Q: The target is DNA-directed RNA polymerase subunit epsilon from Lactobacillaceae.

Target sequence: MIYKVLYQPNPQENPKRESTKSLYLNANTEAEVRDLIRDNTSYTVEYIQPLAGKHLEFEQKEPGFKITEFK

Starting antibody Fv, numbered sequentially along each chain: VH: QVQLVQSGAEVKKPGSSVKVSCKASGGTLSGYAVNWVRQAPGQGLEWMGGIIPRYGLTNYAQKFQGRVTITADKSTSTAYMELSSLRSEDTAVYYCARFLVRGGDILWAMDVWGQGTTVTVSS VL: QSVLTQPPSASGTPGQRVTISCSGSSSKKRMPLINWYQQLPGTAPKLLIYDDDDRPSGVPDRFSGSKSGTSASLAISGLQSEDEADYYCAAFDDKTLITVFGGGIKLTVL

A: All the structures and binding outcomes here are predicted, and none is measured.

Q: The first step changes W to Q at VH position 108 and M to Y at VL position 31. What happens?

A: The tryptophan rests against target Y47, Q49 and H55, while the methionine grazes target F58. The variant ranks lower than the start and is dropped. VH Q108 hydrogen-bonds to target H55 but leaves the other two, and VL Y31 adds little. Lost aromatic packing may be the cost, though neither mutation is isolated.

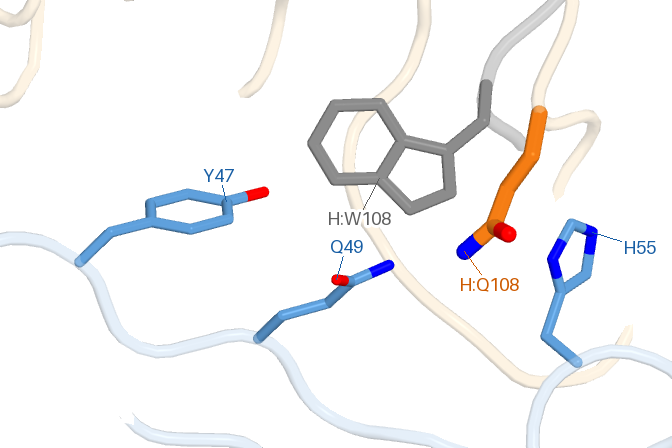
W to Q at VH position 108, old side chain gray and new orange, with target Y47, Q49 and H55 in blue. In every panel, a dashed line is a polar contact in that particular model; some don't hold up in repeat predictions, and the text doesn't count them.

Q: What about D to H at VL position 94?

A: The aspartate forms a salt bridge with target K4 but lies near the negative target E59. Histidine gives a predicted gain, making this the best design so far. It has a backbone hydrogen bond to target K4 and lies against F58, E59 and E62. Less repulsion and more packing probably outweigh the lost bridge.

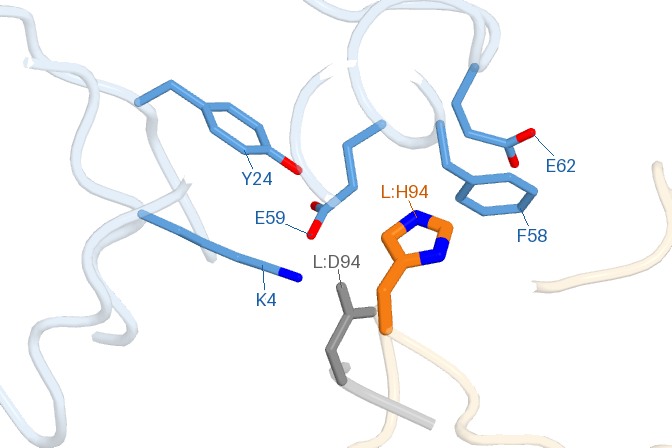
D to H at VL position 94, with target K4, F58, E59 and E62.

Q: And L to E at VH position 57, with R to V at VL position 30 and P to L at VL position 32?

A: VH L57 contacts target Y47, and VL P32 skims target F58. VL R30 lies along target F58 and K61, bonding to the F58 backbone and pairing with E62. The result scores far below the best design so far. No reliable pose emerges, so contacts cannot apportion the blame.

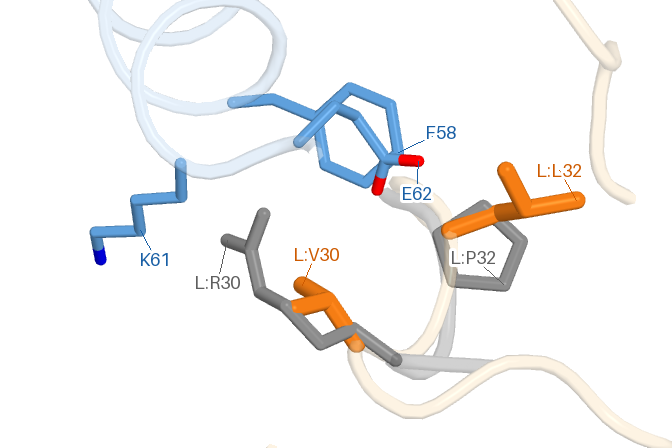
R to V at VL position 30 and P to L at 32, with target F58, K61 and E62.

Q: Next come Y to V at VH position 55, D to W at VH position 105 and P to Y at VL position 32. How do they fare?

A: VH Y55 touches target Y47 and hydrogen-bonds to E30 and the I48 backbone. VH D105 meets target P50, and the proline brushes F58. The ranking hardly moves, so none is kept. Valine loses both hydrogen bonds, while the tryptophan reaches target A52 and the new tyrosine settles against F58, perhaps compensating.

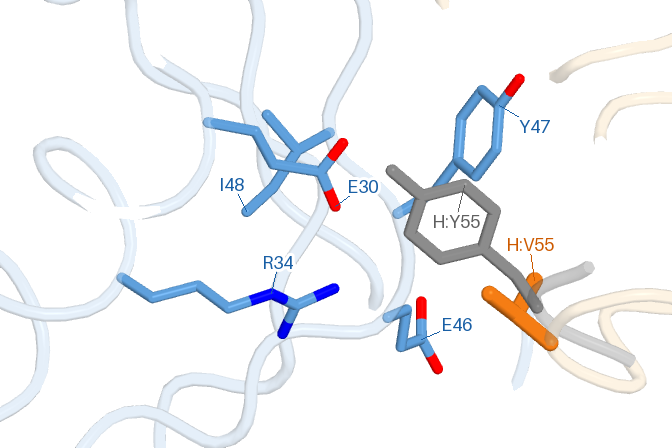
Y to V at VH position 55, with target E30, Y47 and I48.

Q: What does P to G at VL position 32 do alone?

A: Proline has only that glancing contact with target F58. Glycine scores about level and is not adopted. Its contact is equally faint, suggesting the proline ring contributes little.

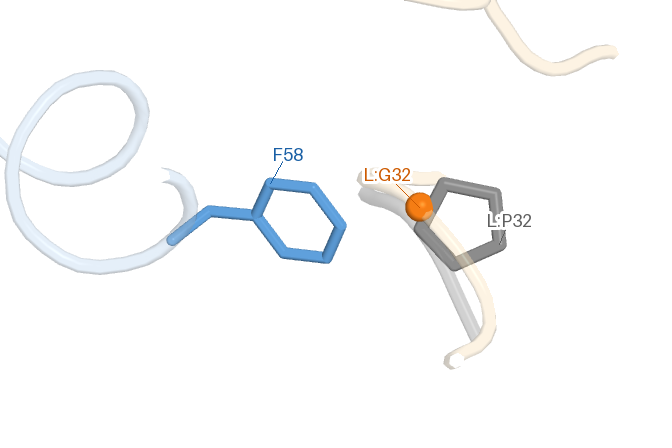
P to G at VL position 32, with target F58.

Q: And R to E at VL position 30?

A: The arginine engages target F58, K61 and E62. Glutamate makes a poorer predicted binder, only grazing F58 and K61. Shorter and negative, it loses the backbone hydrogen bond and the salt bridge, which likely explains the drop.

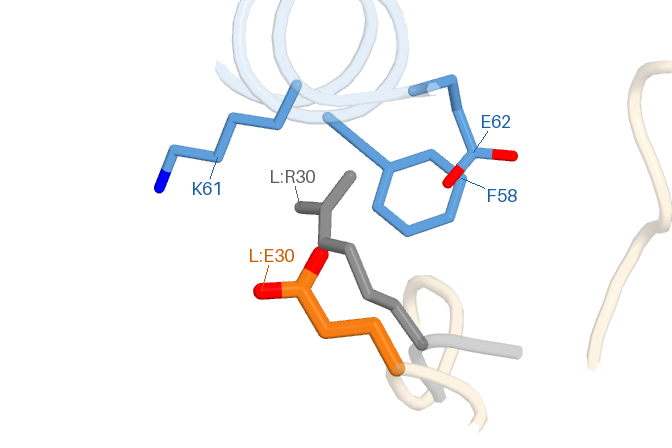
R to E at VL position 30, with target F58, K61 and E62.

Q: Suppose R to V at VL position 30 comes with G to D at VH position 104?

A: The arginine holds those same partners, while the glycine has no consistent one. This step is a predicted loss. Valine keeps only packing against target F58, and aspartate skims target Y47 and P50. Elsewhere, VH Y55 and VL H94 each lose a hydrogen bond, though VH I106 gains one. Removing arginine's polar contacts plausibly contributes.

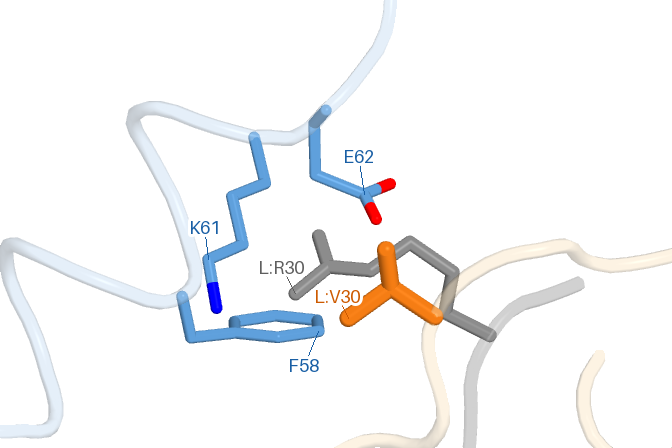
R to V at VL position 30, with target F58, K61 and E62.

Q: How about D to Q at VH position 105 and I to W at VH position 106?

A: The aspartate sits against target P50, and the isoleucine just reaches Y47. The pair ranks higher and becomes the best design so far. VH Q105 contacts target P50 and L51 and hydrogen-bonds to the A52 backbone. VH W106 covers target Y47 and Q49, with a backbone hydrogen bond to the latter. A broader hold on this stretch probably helps, but the credit cannot be divided.

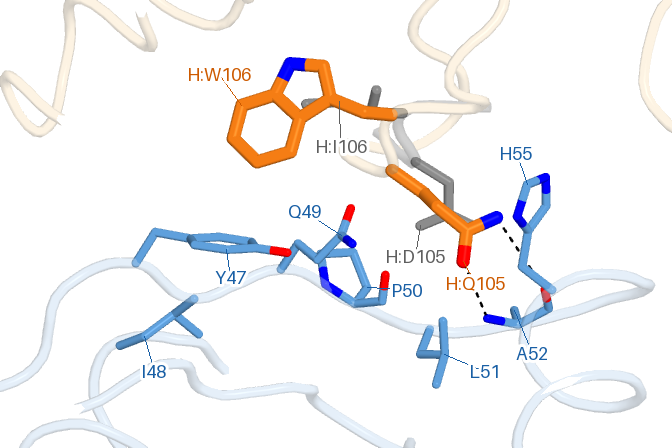
D to Q at VH position 105 and I to W at 106, with target Y47 through A52.

Q: What follows from R to G at VH position 54, L to S at VL position 33 and D to K at VL position 53?

A: VH R54 pairs with target E30, VL L33 leans on target K54 and H55, and VL D53 pairs with that same lysine. The predicted loss is large, and the binder cannot be placed with confidence. Lost packing and a positive charge facing target K54 are possible causes.

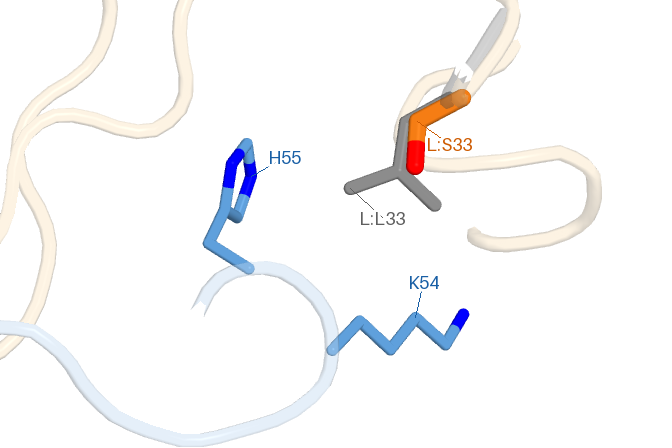
L to S at VL position 33, overlaid on the earlier design's pose, with target K54 and H55.

Q: And L to I at VL position 33 with D to S at VL position 51?

A: The leucine touches target K54 and H55, and the aspartate hydrogen-bonds to both. This is roughly a tie, so neither is carried forward. Isoleucine shifts onto target H55 and F58, while serine retains only the backbone bond to K54. This patch seems to tolerate modest rearrangement.

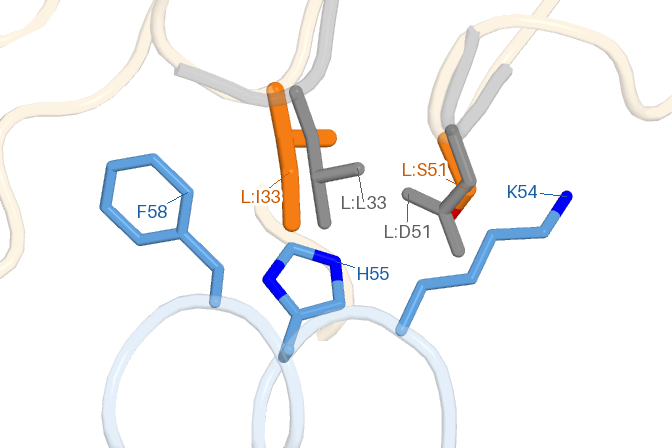
L to I at VL position 33 and D to S at 51, with target K54, H55 and F58.

Q: What of Q to D at VH position 105 with L to F at VL position 33?

A: The glutamine spans target P50 to A52, and the leucine meets K54 and H55. The variant ranks far lower. Aspartate leaves that stretch and merely brushes target H55. Phenylalanine adds target F58, but VL H94 loses it, and VH W106 loses its bond to target Q49. Glutamine's absence and crowding by the ring could both matter.

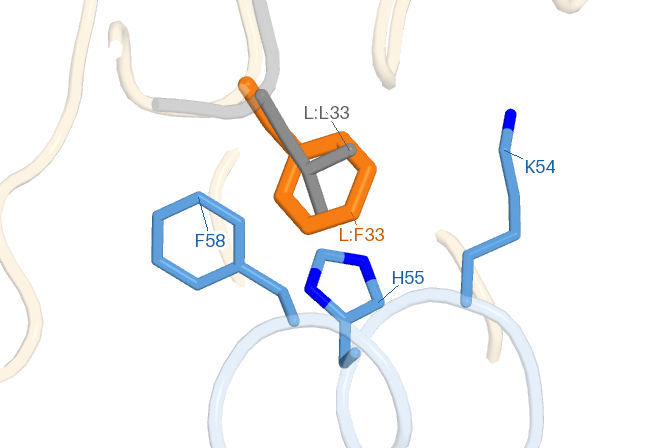
L to F at VL position 33, with target K54, H55 and F58.

Q: How do W to F at VH position 106 and D to W at VL position 54 compare?

A: VH W106 lies on target Y47 and Q49, and VL D54 forms a salt bridge with target K54. Predicted binding is about unchanged, and both mutations are set aside. Phenylalanine preserves the Y47 contact and the backbone bond to Q49. The new tryptophan rests on the lysine, perhaps offsetting the lost bridge.

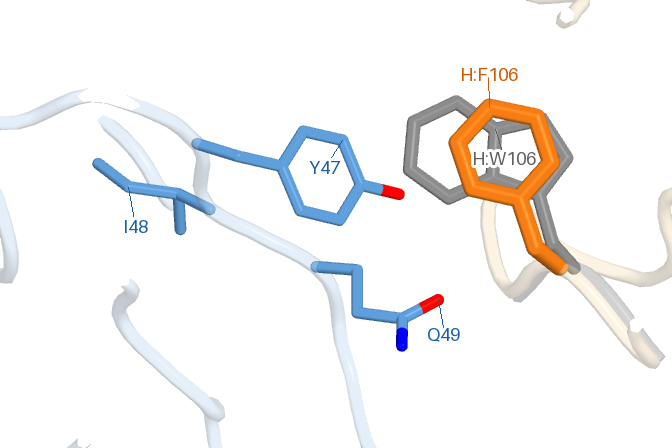
W to F at VH position 106, with target Y47, I48 and Q49.

Q: And R to D at VH position 54?

A: The arginine makes a salt bridge with target E30. Reversing its charge ranks about the same, and arginine stays. Aspartate finds no lasting contact, so the bridge appears dispensable.

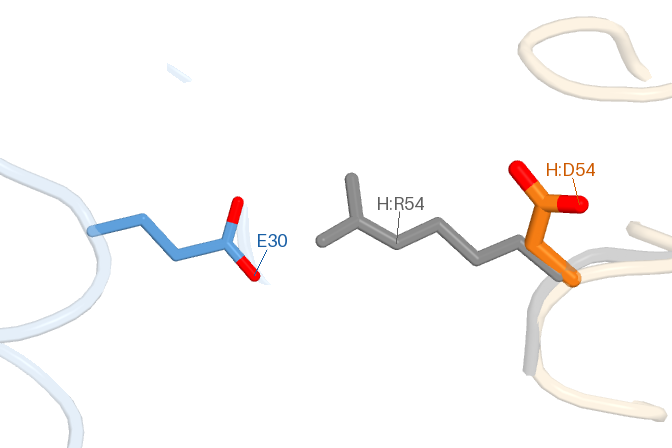
R to D at VH position 54, with target E30.

Q: What about R to Q at VL position 30?

A: Arginine contacts target F58, K61 and E62. Glutamine scores on a par with it and is not retained. It keeps the packing and the F58 backbone bond, and hydrogen-bonds to E62, as VL H94 now does too. Reach and hydrogen-bond donation seem more important here than positive charge.

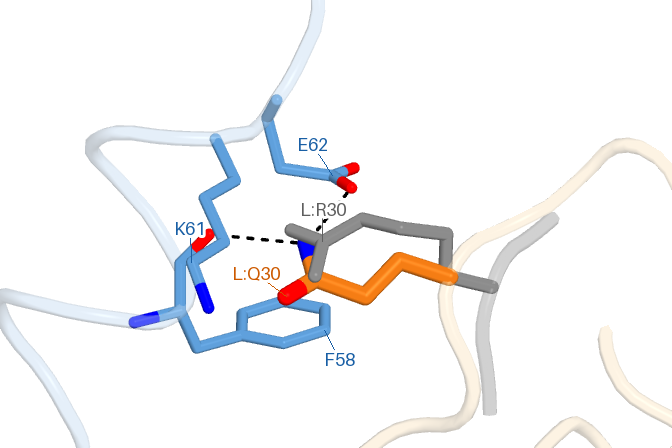
R to Q at VL position 30, with target F58, K61 and E62.

Q: What happens in VH with P to V at position 53, R to N at position 54 and W to I at position 106?

A: The proline has no stable target contact, the arginine pairs with target E30, and the tryptophan covers Y47 and Q49. The combination is a better predicted binder and is kept. Neither VH V53 nor N54 steadily touches the target, while VH I106 keeps the Y47 contact and the backbone bond to Q49. VH L57 leaves target Y47, but new backbone hydrogen bonds join VH T58 to target R17 and VH L107 to target H55. The loops may settle differently, though no single mutation can be credited.

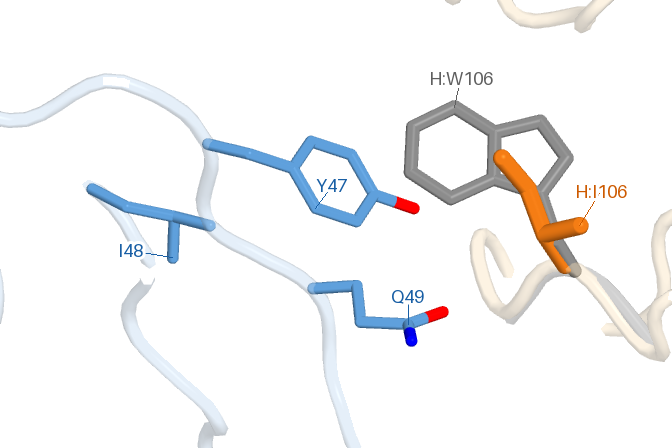
W to I at VH position 106, with target Y47, I48 and Q49.

Q: Which design is best overall?

A: That one, which ranks far above the start. It carries VH V53, N54 and Q105 and VL H94, with the original isoleucine back at VH position 106.

Its sequence: VH: QVQLVQSGAEVKKPGSSVKVSCKASGGTLSGYAVNWVRQAPGQGLEWMGGIIVNYGLTNYAQKFQGRVTITADKSTSTAYMELSSLRSEDTAVYYCARFLVRGGQILWAMDVWGQGTTVTVSS VL: QSVLTQPPSASGTPGQRVTISCSGSSSKKRMPLINWYQQLPGTAPKLLIYDDDDRPSGVPDRFSGSKSGTSASLAISGLQSEDEADYYCAAFDHKTLITVFGGGIKLTVL

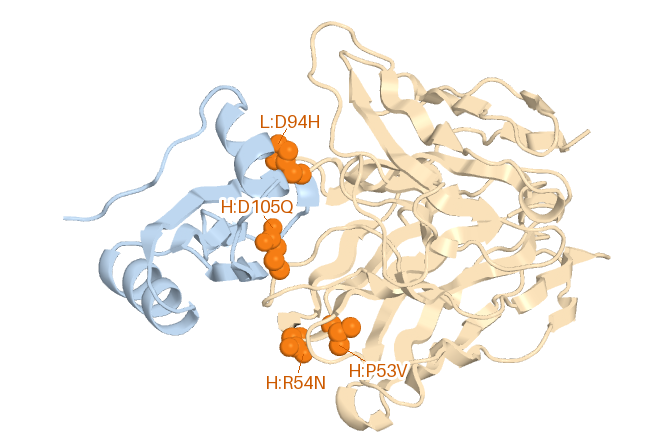
The final complex, target pale blue and binder pale orange, with side chains that differ from the start as orange spheres.

Q: What does this target want from a binder?

A: The predictions favor hydrophobic packing around target Y47, supplied by VH I52, Y55 and I106, with no need for a ring at 106. They also favor backbone hydrogen bonds to target R17, Q49 and H55, and glutamine at VH position 105 reaching the target A52 backbone.

In VL, they favor a long hydrogen-bond donor, arginine or glutamine, at position 30, histidine over aspartate at 94, and leucine or isoleucine at 33. Acidic residues face target K54, although VL D51 and D54 each appear replaceable.

They disfavor acids at VL positions 30 and 94, near target E59 and E62. Less certainly, since these mutations come in combinations, they argue against valine at VL position 30, serine or phenylalanine at 33, lysine at 53, and glutamine in place of VH W108.